# Editing a minibinder against DNA polymerase III PolC-type

The target is a PolC-type DNA polymerase III from Isoptericola, possibly just one domain of it.

Target sequence: MSGMPAAPIPGLSFTAIDVETANPQRASVCSIGVAKVRDGVVVDTLETLVQPPPGHEEFAYRNVQVHGITARDVVGAPTWDVVQPKIAELAGGDVLVAHNASFDRSVVTRANEAHGIVTPRTRWLCTRDAAKAFLTLAAYRLPVVSAALGIPAHDHHDAGADARQCALVLIELSRRLGPDGPMQVGQHVRVW

Starting binder, 63 residues: QNEEKYNDEEIENYIEEWKEMEELVEETGSKKAKEELKYFKKFFGLKPDATLEDFKKKLKKLQ

Folding the sequences together gives this model.
Amino acid sequence: MSGMPAAPIPGLSFTAIDVETANPQRASVCSIGVAKVRDGVVVDTLETLVQPPPGHEEFAYRNVQVHGITARDVVGAPTWDVVQPKIAELAGGDVLVAHNASFDRSVVTRANEAHGIVTPRTRWLCTRDAAKAFLTLAAYRLPVVSAALGIPAHDHHDAGADARQCALVLIELSRRLGPDGPMQVGQHVRVW
Amino acid sequence: QNEEKYNDEEIENYIEEWKEMEELVEETGSKKAKEELKYFKKFFGLKPDATLEDFKKKLKKLQ
């Protein structure tokens, strides 16, 4: 039986990110969670609600059904321009990791644009793409990949829990690949 | 008028979302699943009977 934390994995350092959106507009971020990983160990997490920017404030039924966050929940939450610097500080120069990373990158980029913030070129690694390269599954949604890797499920959606889950996916993929695991998963890093 | 255009990855992700909603409708027949897909179509200015091909055409115009 494996327990947490597992042995360190030298060189496997990154920040996992998960965002939730209020509606299909990508700028409509309403929560973000991060999990910072150093040498294969989760060393810090942060989660916060976000008040979506003007013009993107509608909470669509489908989005609420997925993540449970309502318009009422974000009343008084910080705006993205307050949140983004805190996330950037925690992440530092890390590779950013997300499950279907093009989605999370799009959300961050569009949220930045809505606040007049320039998005720098950033290294991203998509755990969905990594899972497709190393596993053969019927589907590659985060819960399915997590289950296939033996990672315990969490009860409810929240950005912090999903960010940590995404981190654990990459850690376990790297571990299964042996001593070269960090280099092999690192081949999926893209700059955007 | 919004001059912003979606990039290829954003379009691919929206198409995936549509397909996932259609699969849920086909698998369950759920009224909720049907209403969620109908709302998604409306969000993009599509009619309730719009097809995936109609959606792809719409997204291409927004690219």
């Amino acid at each position: 039986m494996s327990g947490m934390p597992a042995a360190p994995i030298p060189g496997l350092s990154f920040t996992a990110i998960d965002v939730e959106t209020a509606n299909p507009q990508r700028a409509s971020v309403c929560s973000i969670g991060v999990a910072k990983v150093r040498d294969g160990v989760v060393v810090d997490t942060l989660e916060t609600l976000v008040q979506p920017p003007p013009g993107h404030e509608e909470f669509a039924y489908r989005n609420v059904q997925v993540h449970g966050i309502t318009a009422r929940d974000v009343v008084g939450a910080p705006t993205w321009d307050v949140v983004q610097p805190k996330i950037a500080e925690l992440a530092g120069g890390d590779v950013l990791v997300a499950h279907n990373a093009s989605f999370d990158r799009s959300v961050v980029t569009r949220a930045n644009e809505a606040h007049g913030i320039v998005t720098p070129r950033t290294r991203w690694l998509c755990t969905r793409d990594a899972a497709k390269a190393f596993l053969t599954l019927a589907a590659y949604r985060l819960p399915v990949v997590s289950a296939a890797l033996g990672i315990p499920a969490h009860d409810h959606h929240d950005a912090g829990a999903d960010a940590r889950q995404c981190a654990l996916v990459l850690i376990e993929l790297s571990r299964r690949l042996g001593p070269d695991g960090p280099m092999q998963v690192g081949q999926h890093v893209r700059v955007w | 008028q919004n001059e912003e255009k979606y990039n290829d990855e954003e379009i691919e992700n929206y198409i995936e979302e549509w397909k996932e909603m259609e699969e849920l409708v086909e698998e369950t027949g759920s009224k909720k699943a049907k209403e969620e897909l109908k709302y998604f179509k409306k969000f993009f200015g599509l009619k309730p009977d719009a097809t995936l091909e109609d959606f792809k055409k719409k997204l291409k115009k927004l690219q």

The target's site combines loop residues, including N23, P24, Q25 and R26, with helices bearing Y61, R62, S102, S106 and R110. Every structure here is computed, and every verdict on binding comes from those models rather than from measurement. The starting binder is our first lead.

## N13Q

Problem: Does N13Q do anything to predicted binding?

Solution: Yes, it weakens it greatly. In the binder's first helix, N13 hydrogen-bonds to target N100 and S102. The longer glutamine trades N100 for R26, while binder E16 and E17 lose salt bridges to target R128 and R62, which may explain the cost.

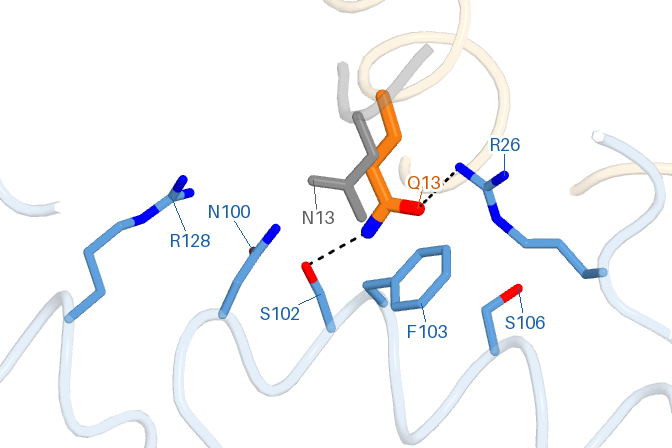
N13Q near target R26, N100 and S102, with the old side chain gray, the new one orange and target residues blue. Throughout, dashed lines are the polar contacts of just the one model drawn; only those that persist from model to model count as bonds in the text.

## N13A/E17S

Problem: Determine whether predicted binding rises after N13A/E17S.

Solution: No, it falls steeply, and the mutant cannot be docked reliably. Alanine lacks N13's hydrogen-bonding amide, and serine lacks the charge that pairs E17 with target R26 and R62. Either loss could be responsible.

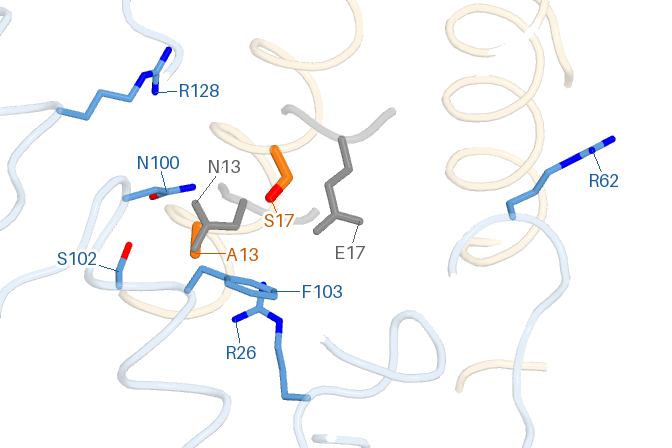
N13A/E17S near target R26, R62, N100 and S102.

## F40L

Problem: Is F40L predicted to bind better than, worse than, or the same as the current lead?

Solution: Much worse. F40, in the binder's second helix, rests against target P24; with leucine, no dependable complex emerges. The phenyl ring's size and flat shape probably matter.

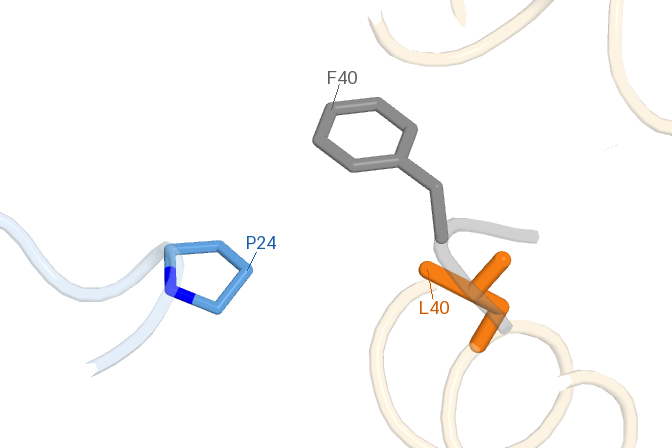
F40L beside target P24.

## Y14L/K32E/F43Y

Problem: Does Y14L/K32E/F43Y reduce predicted affinity?

Solution: No, affinity seems to increase, and this mutant becomes the current lead. In the first helix, L14 keeps tyrosine's contact with target R26 but releases P24. In the second, position 32 exchanges packing against target Y61 for a backbone hydrogen bond to Q65. Y43 keeps phenylalanine's contact with target P24, leaves Q25, reaches A60 and hydrogen-bonds to N23. Its hydroxyl plausibly helps, but no edit is tested alone.

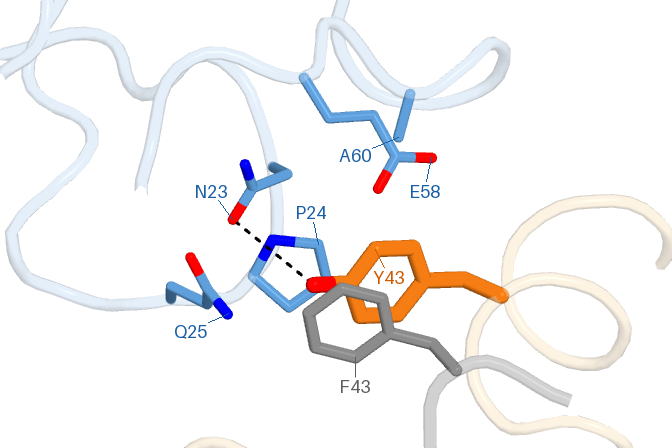
F43Y near target N23, P24, Q25 and A60.

## N7S/E9D

Problem: Does N7S/E9D change predicted binding at all?

Solution: Yes, it weakens it severely, leaving no trustworthy placement. Binder loop residue N7 only grazes target R110, whereas E9 lies against target S102 and pairs with R105. Aspartate may be too short for that salt bridge, though the serine could also contribute.

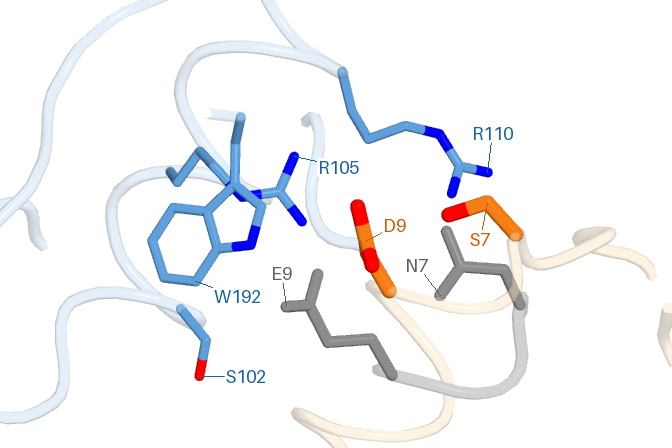
N7S/E9D near target S102, R105 and R110.

## N13Q on Y14L/K32E/F43Y

Problem: Determine whether predicted binding rises after N13Q in this background.

Solution: Yes, it rises, and Q13 joins the current lead. Here N13 hydrogen-bonds only to target S102, so there is no N100 bond to lose. Glutamine keeps S102 and adds bonds to that residue's backbone, R26 and S106. Its extra reach apparently pays off in these surroundings: the same edit can have opposite effects in different backgrounds.

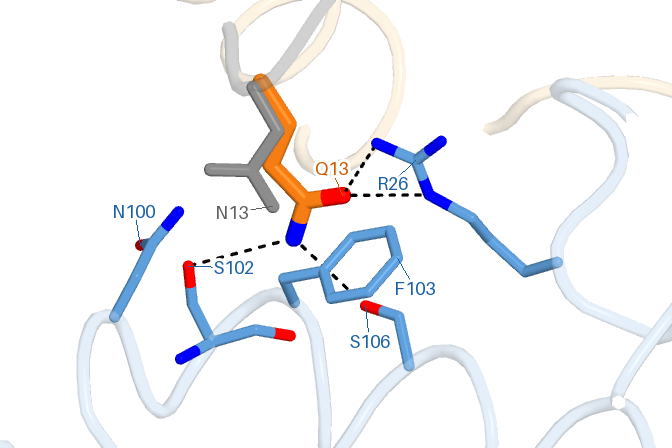
N13Q near target R26, S102 and S106.

## E4Y/E35N

Problem: How does E4Y/E35N compare with the current lead in predicted binding?

Solution: It is better, and both edits carry forward. E4, in the binder's opening loop, just brushes target R110. Tyrosine packs against target Q25, R26, H56 and R110, hydrogen-bonding to R110 and the R26 backbone. Position 35 goes from skimming target Y61 and Q65 to no lasting contact. The ring looks the likelier contributor, although it is not isolated.

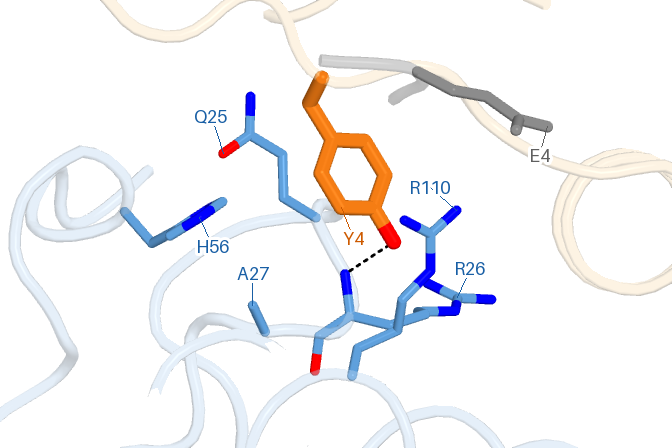
E4Y near target Q25, R26, H56 and R110, with the old binder laid onto the new pose.

## N7D/E10H

Problem: Does N7D/E10H lower predicted affinity?

Solution: Yes, affinity seems to drop sharply. D7 gains a salt bridge to target R110, but position 10 loses its own, instead hydrogen-bonding to target R26 and the P24 backbone. Binder Y6 and Y39 also release target Q25 and R62. Relocating the negative charge may not replace what E10 does from the helix.

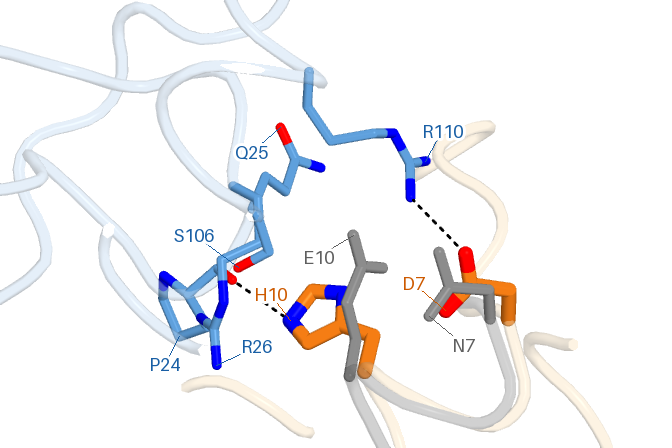
N7D/E10H near target P24, R26 and R110.

## Y4T/E10D

Problem: Does Y4T/E10D affect predicted binding?

Solution: Yes, it weakens it. Threonine gives up Y4's broad packing, managing only a backbone hydrogen bond to target R110. D10 still pairs with R110 but no longer lies against target R26. Both side chains shrink, so lost packing is a plausible cause.

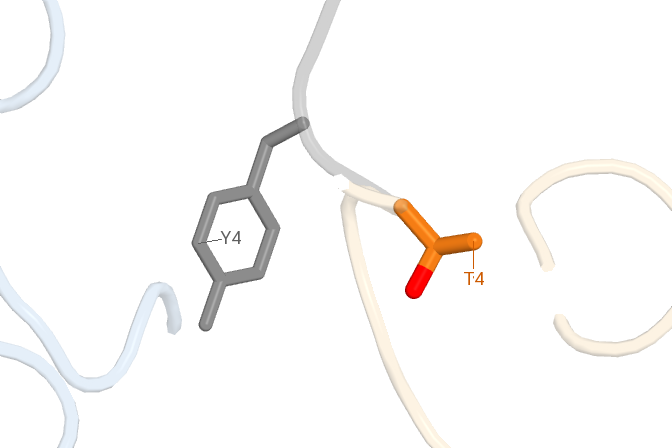
Y4T, with the old binder laid onto the new pose.

## Y4D/N7S/Q13E

Problem: Determine whether predicted binding rises after Y4D/N7S/Q13E.

Solution: No, it plunges, and the binding arrangement becomes uncertain. The mutant loses Y4's ring, alters the marginal N7, and replaces Q13's amide with a carboxylate that cannot donate hydrogen bonds. Added negative charge evidently does not guarantee a fit, even near target arginines.

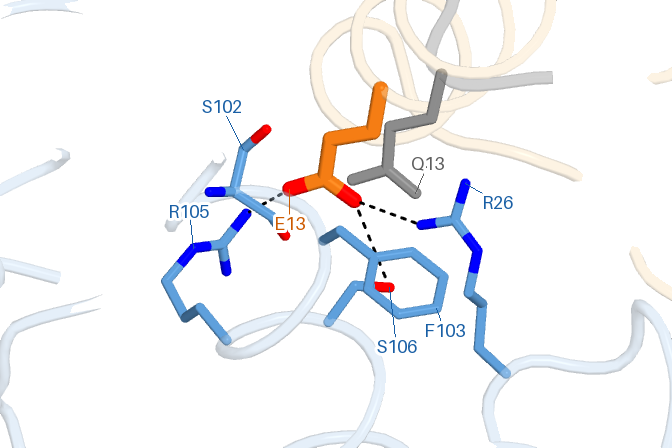
Q13E near target R26, S102 and S106.

## Y6S/Y39L

Problem: Should we expect Y6S/Y39L to bind better, worse or the same?

Solution: Far worse. Binder Y6 lies against target Q25, and Y39 against target Y61 and R62; neither replacement holds a stable contact. The binder repositions and its Y4 loses target R110, suggesting that one or both rings help seat it.

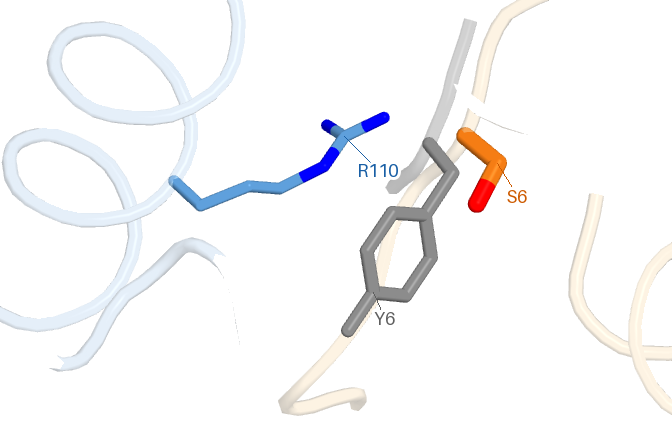
Y6S near target R110, with the old binder laid onto the new pose.

## Y6W/Q13H/F40D

Problem: Does Y6W/Q13H/F40D reduce predicted affinity?

Solution: Yes, it seems to decrease drastically, with no convincing complex. The edits enlarge the ring touching target Q25, remove Q13's amide, and put a charge where F40 now packs against target R62. Their effects cannot be separated.

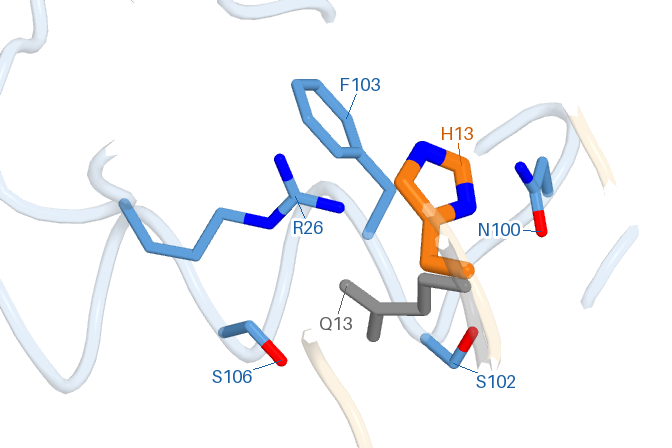
Q13H near target R26, S102 and S106, with the mutant laid onto the earlier design's pose.

## Y4Q/F40W

Problem: Does Y4Q/F40W do anything to predicted binding?

Solution: Yes, it weakens it greatly. Q4 retains target Q25 and the R26 backbone bond but loses H56 and R110. W40 does not maintain phenylalanine's contact with target R62, and the binder shifts. Simply keeping position 40 aromatic may be insufficient, though the loss of Y4 clouds this.

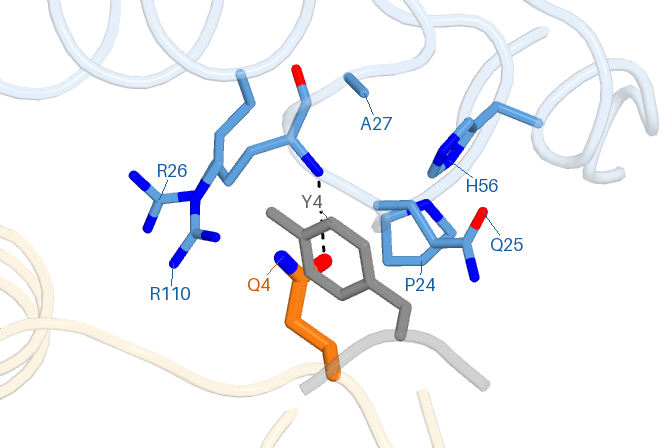
Y4Q near target Q25, R26, H56 and R110.

## Q13H

Problem: Determine whether predicted binding rises after Q13H alone.

Solution: No, it falls. Histidine keeps a hydrogen bond to target S102 and packs against F103, but loses glutamine's bonds to R26, S106 and the S102 backbone. A rigid ring probably cannot span those partners.

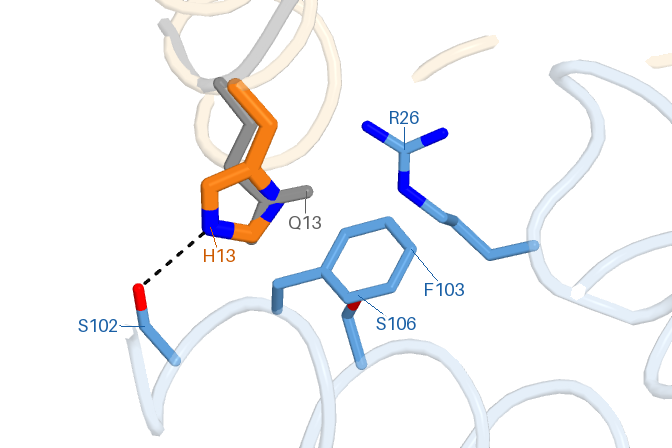
Q13H near target R26, S102, F103 and S106.

## Y6N/E23L

Problem: Is Y6N/E23L modelled as binding better, worse or the same?

Solution: Much worse. N6 loses tyrosine's contact with target Q25, and binder L23 loses glutamate's faint touch on target A138. The binder moves, and its Y4 drops bonds to target R26 and R110. This echoes Y6S/Y39L, hinting that Y6 steadies the loop.

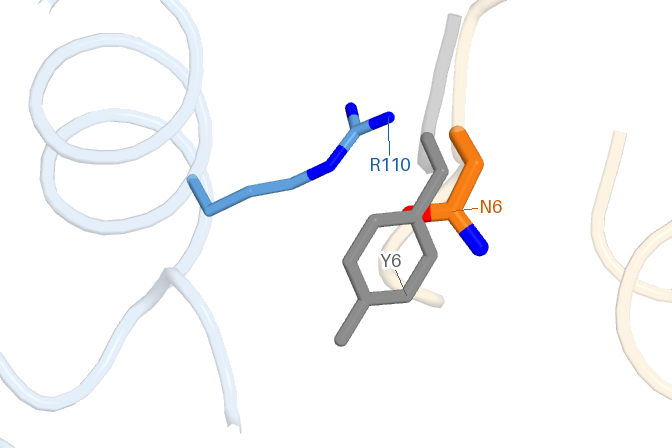
Y6N near target R110, with the old binder laid onto the new pose.

## Q13Y

Problem: Does Q13Y reduce predicted affinity?

Solution: Yes, affinity seems to decrease. Tyrosine packs against target R26 and F103 but makes none of glutamine's hydrogen bonds. Binder E9, E17 and E20 lose salt bridges to target R105, R26 and R128, although E9 picks up R26. Bulk appears a poor substitute for the polar network.

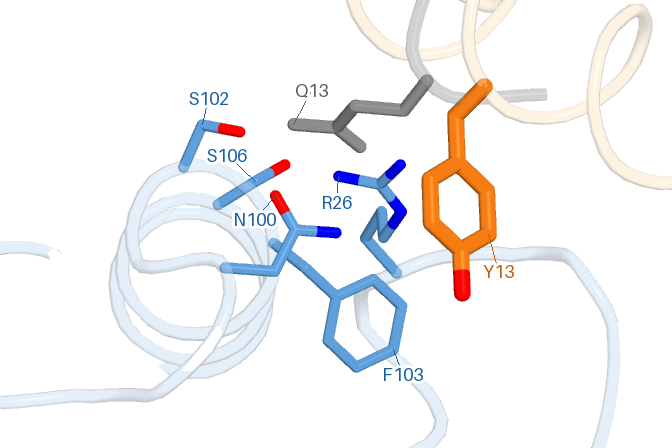
Q13Y near target R26, S102, F103 and S106.

## What this target wants

The best design carries E4Y/N13Q/Y14L/K32E/E35N/F43Y. Its interface is confidently modelled, and its predicted binding far exceeds the starting binder's.

Final sequence: QNEYKYNDEEIEQLIEEWKEMEELVEETGSKEAKNELKYFKKYFGLKPDATLEDFKKKLKKLQ

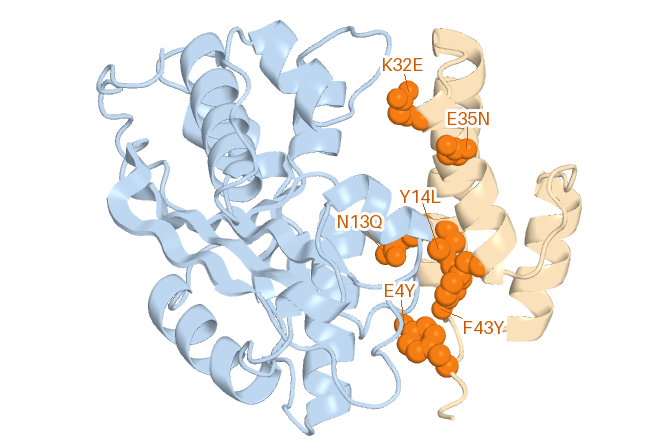
The final complex, with the target pale blue, the binder pale orange and side chains that differ from the start as orange spheres.

The predictions favor aromatic packing around a polar first helix. In the binder's loop, they favor Y4 across target Q25, R26, H56 and R110, with Y6 against Q25. In the second helix, Y39 and F40 cover target R62, while Y43 and F44 meet target P24.

Along the first helix, they favor glutamates facing target arginines: E9 with R105, E10 with R110, E17 with R26 and R62, and E20 with R128. Position 13 does best with glutamine linking target R26, S102 and S106, but only once Y14L/K32E/F43Y is present.

The models discourage rings at binder position 13 and leucine at 40. They also disfavor replacing the tyrosines at 4, 6 and 39 or shortening the glutamates at 9, 10 and 17, though that evidence comes entirely from combined edits.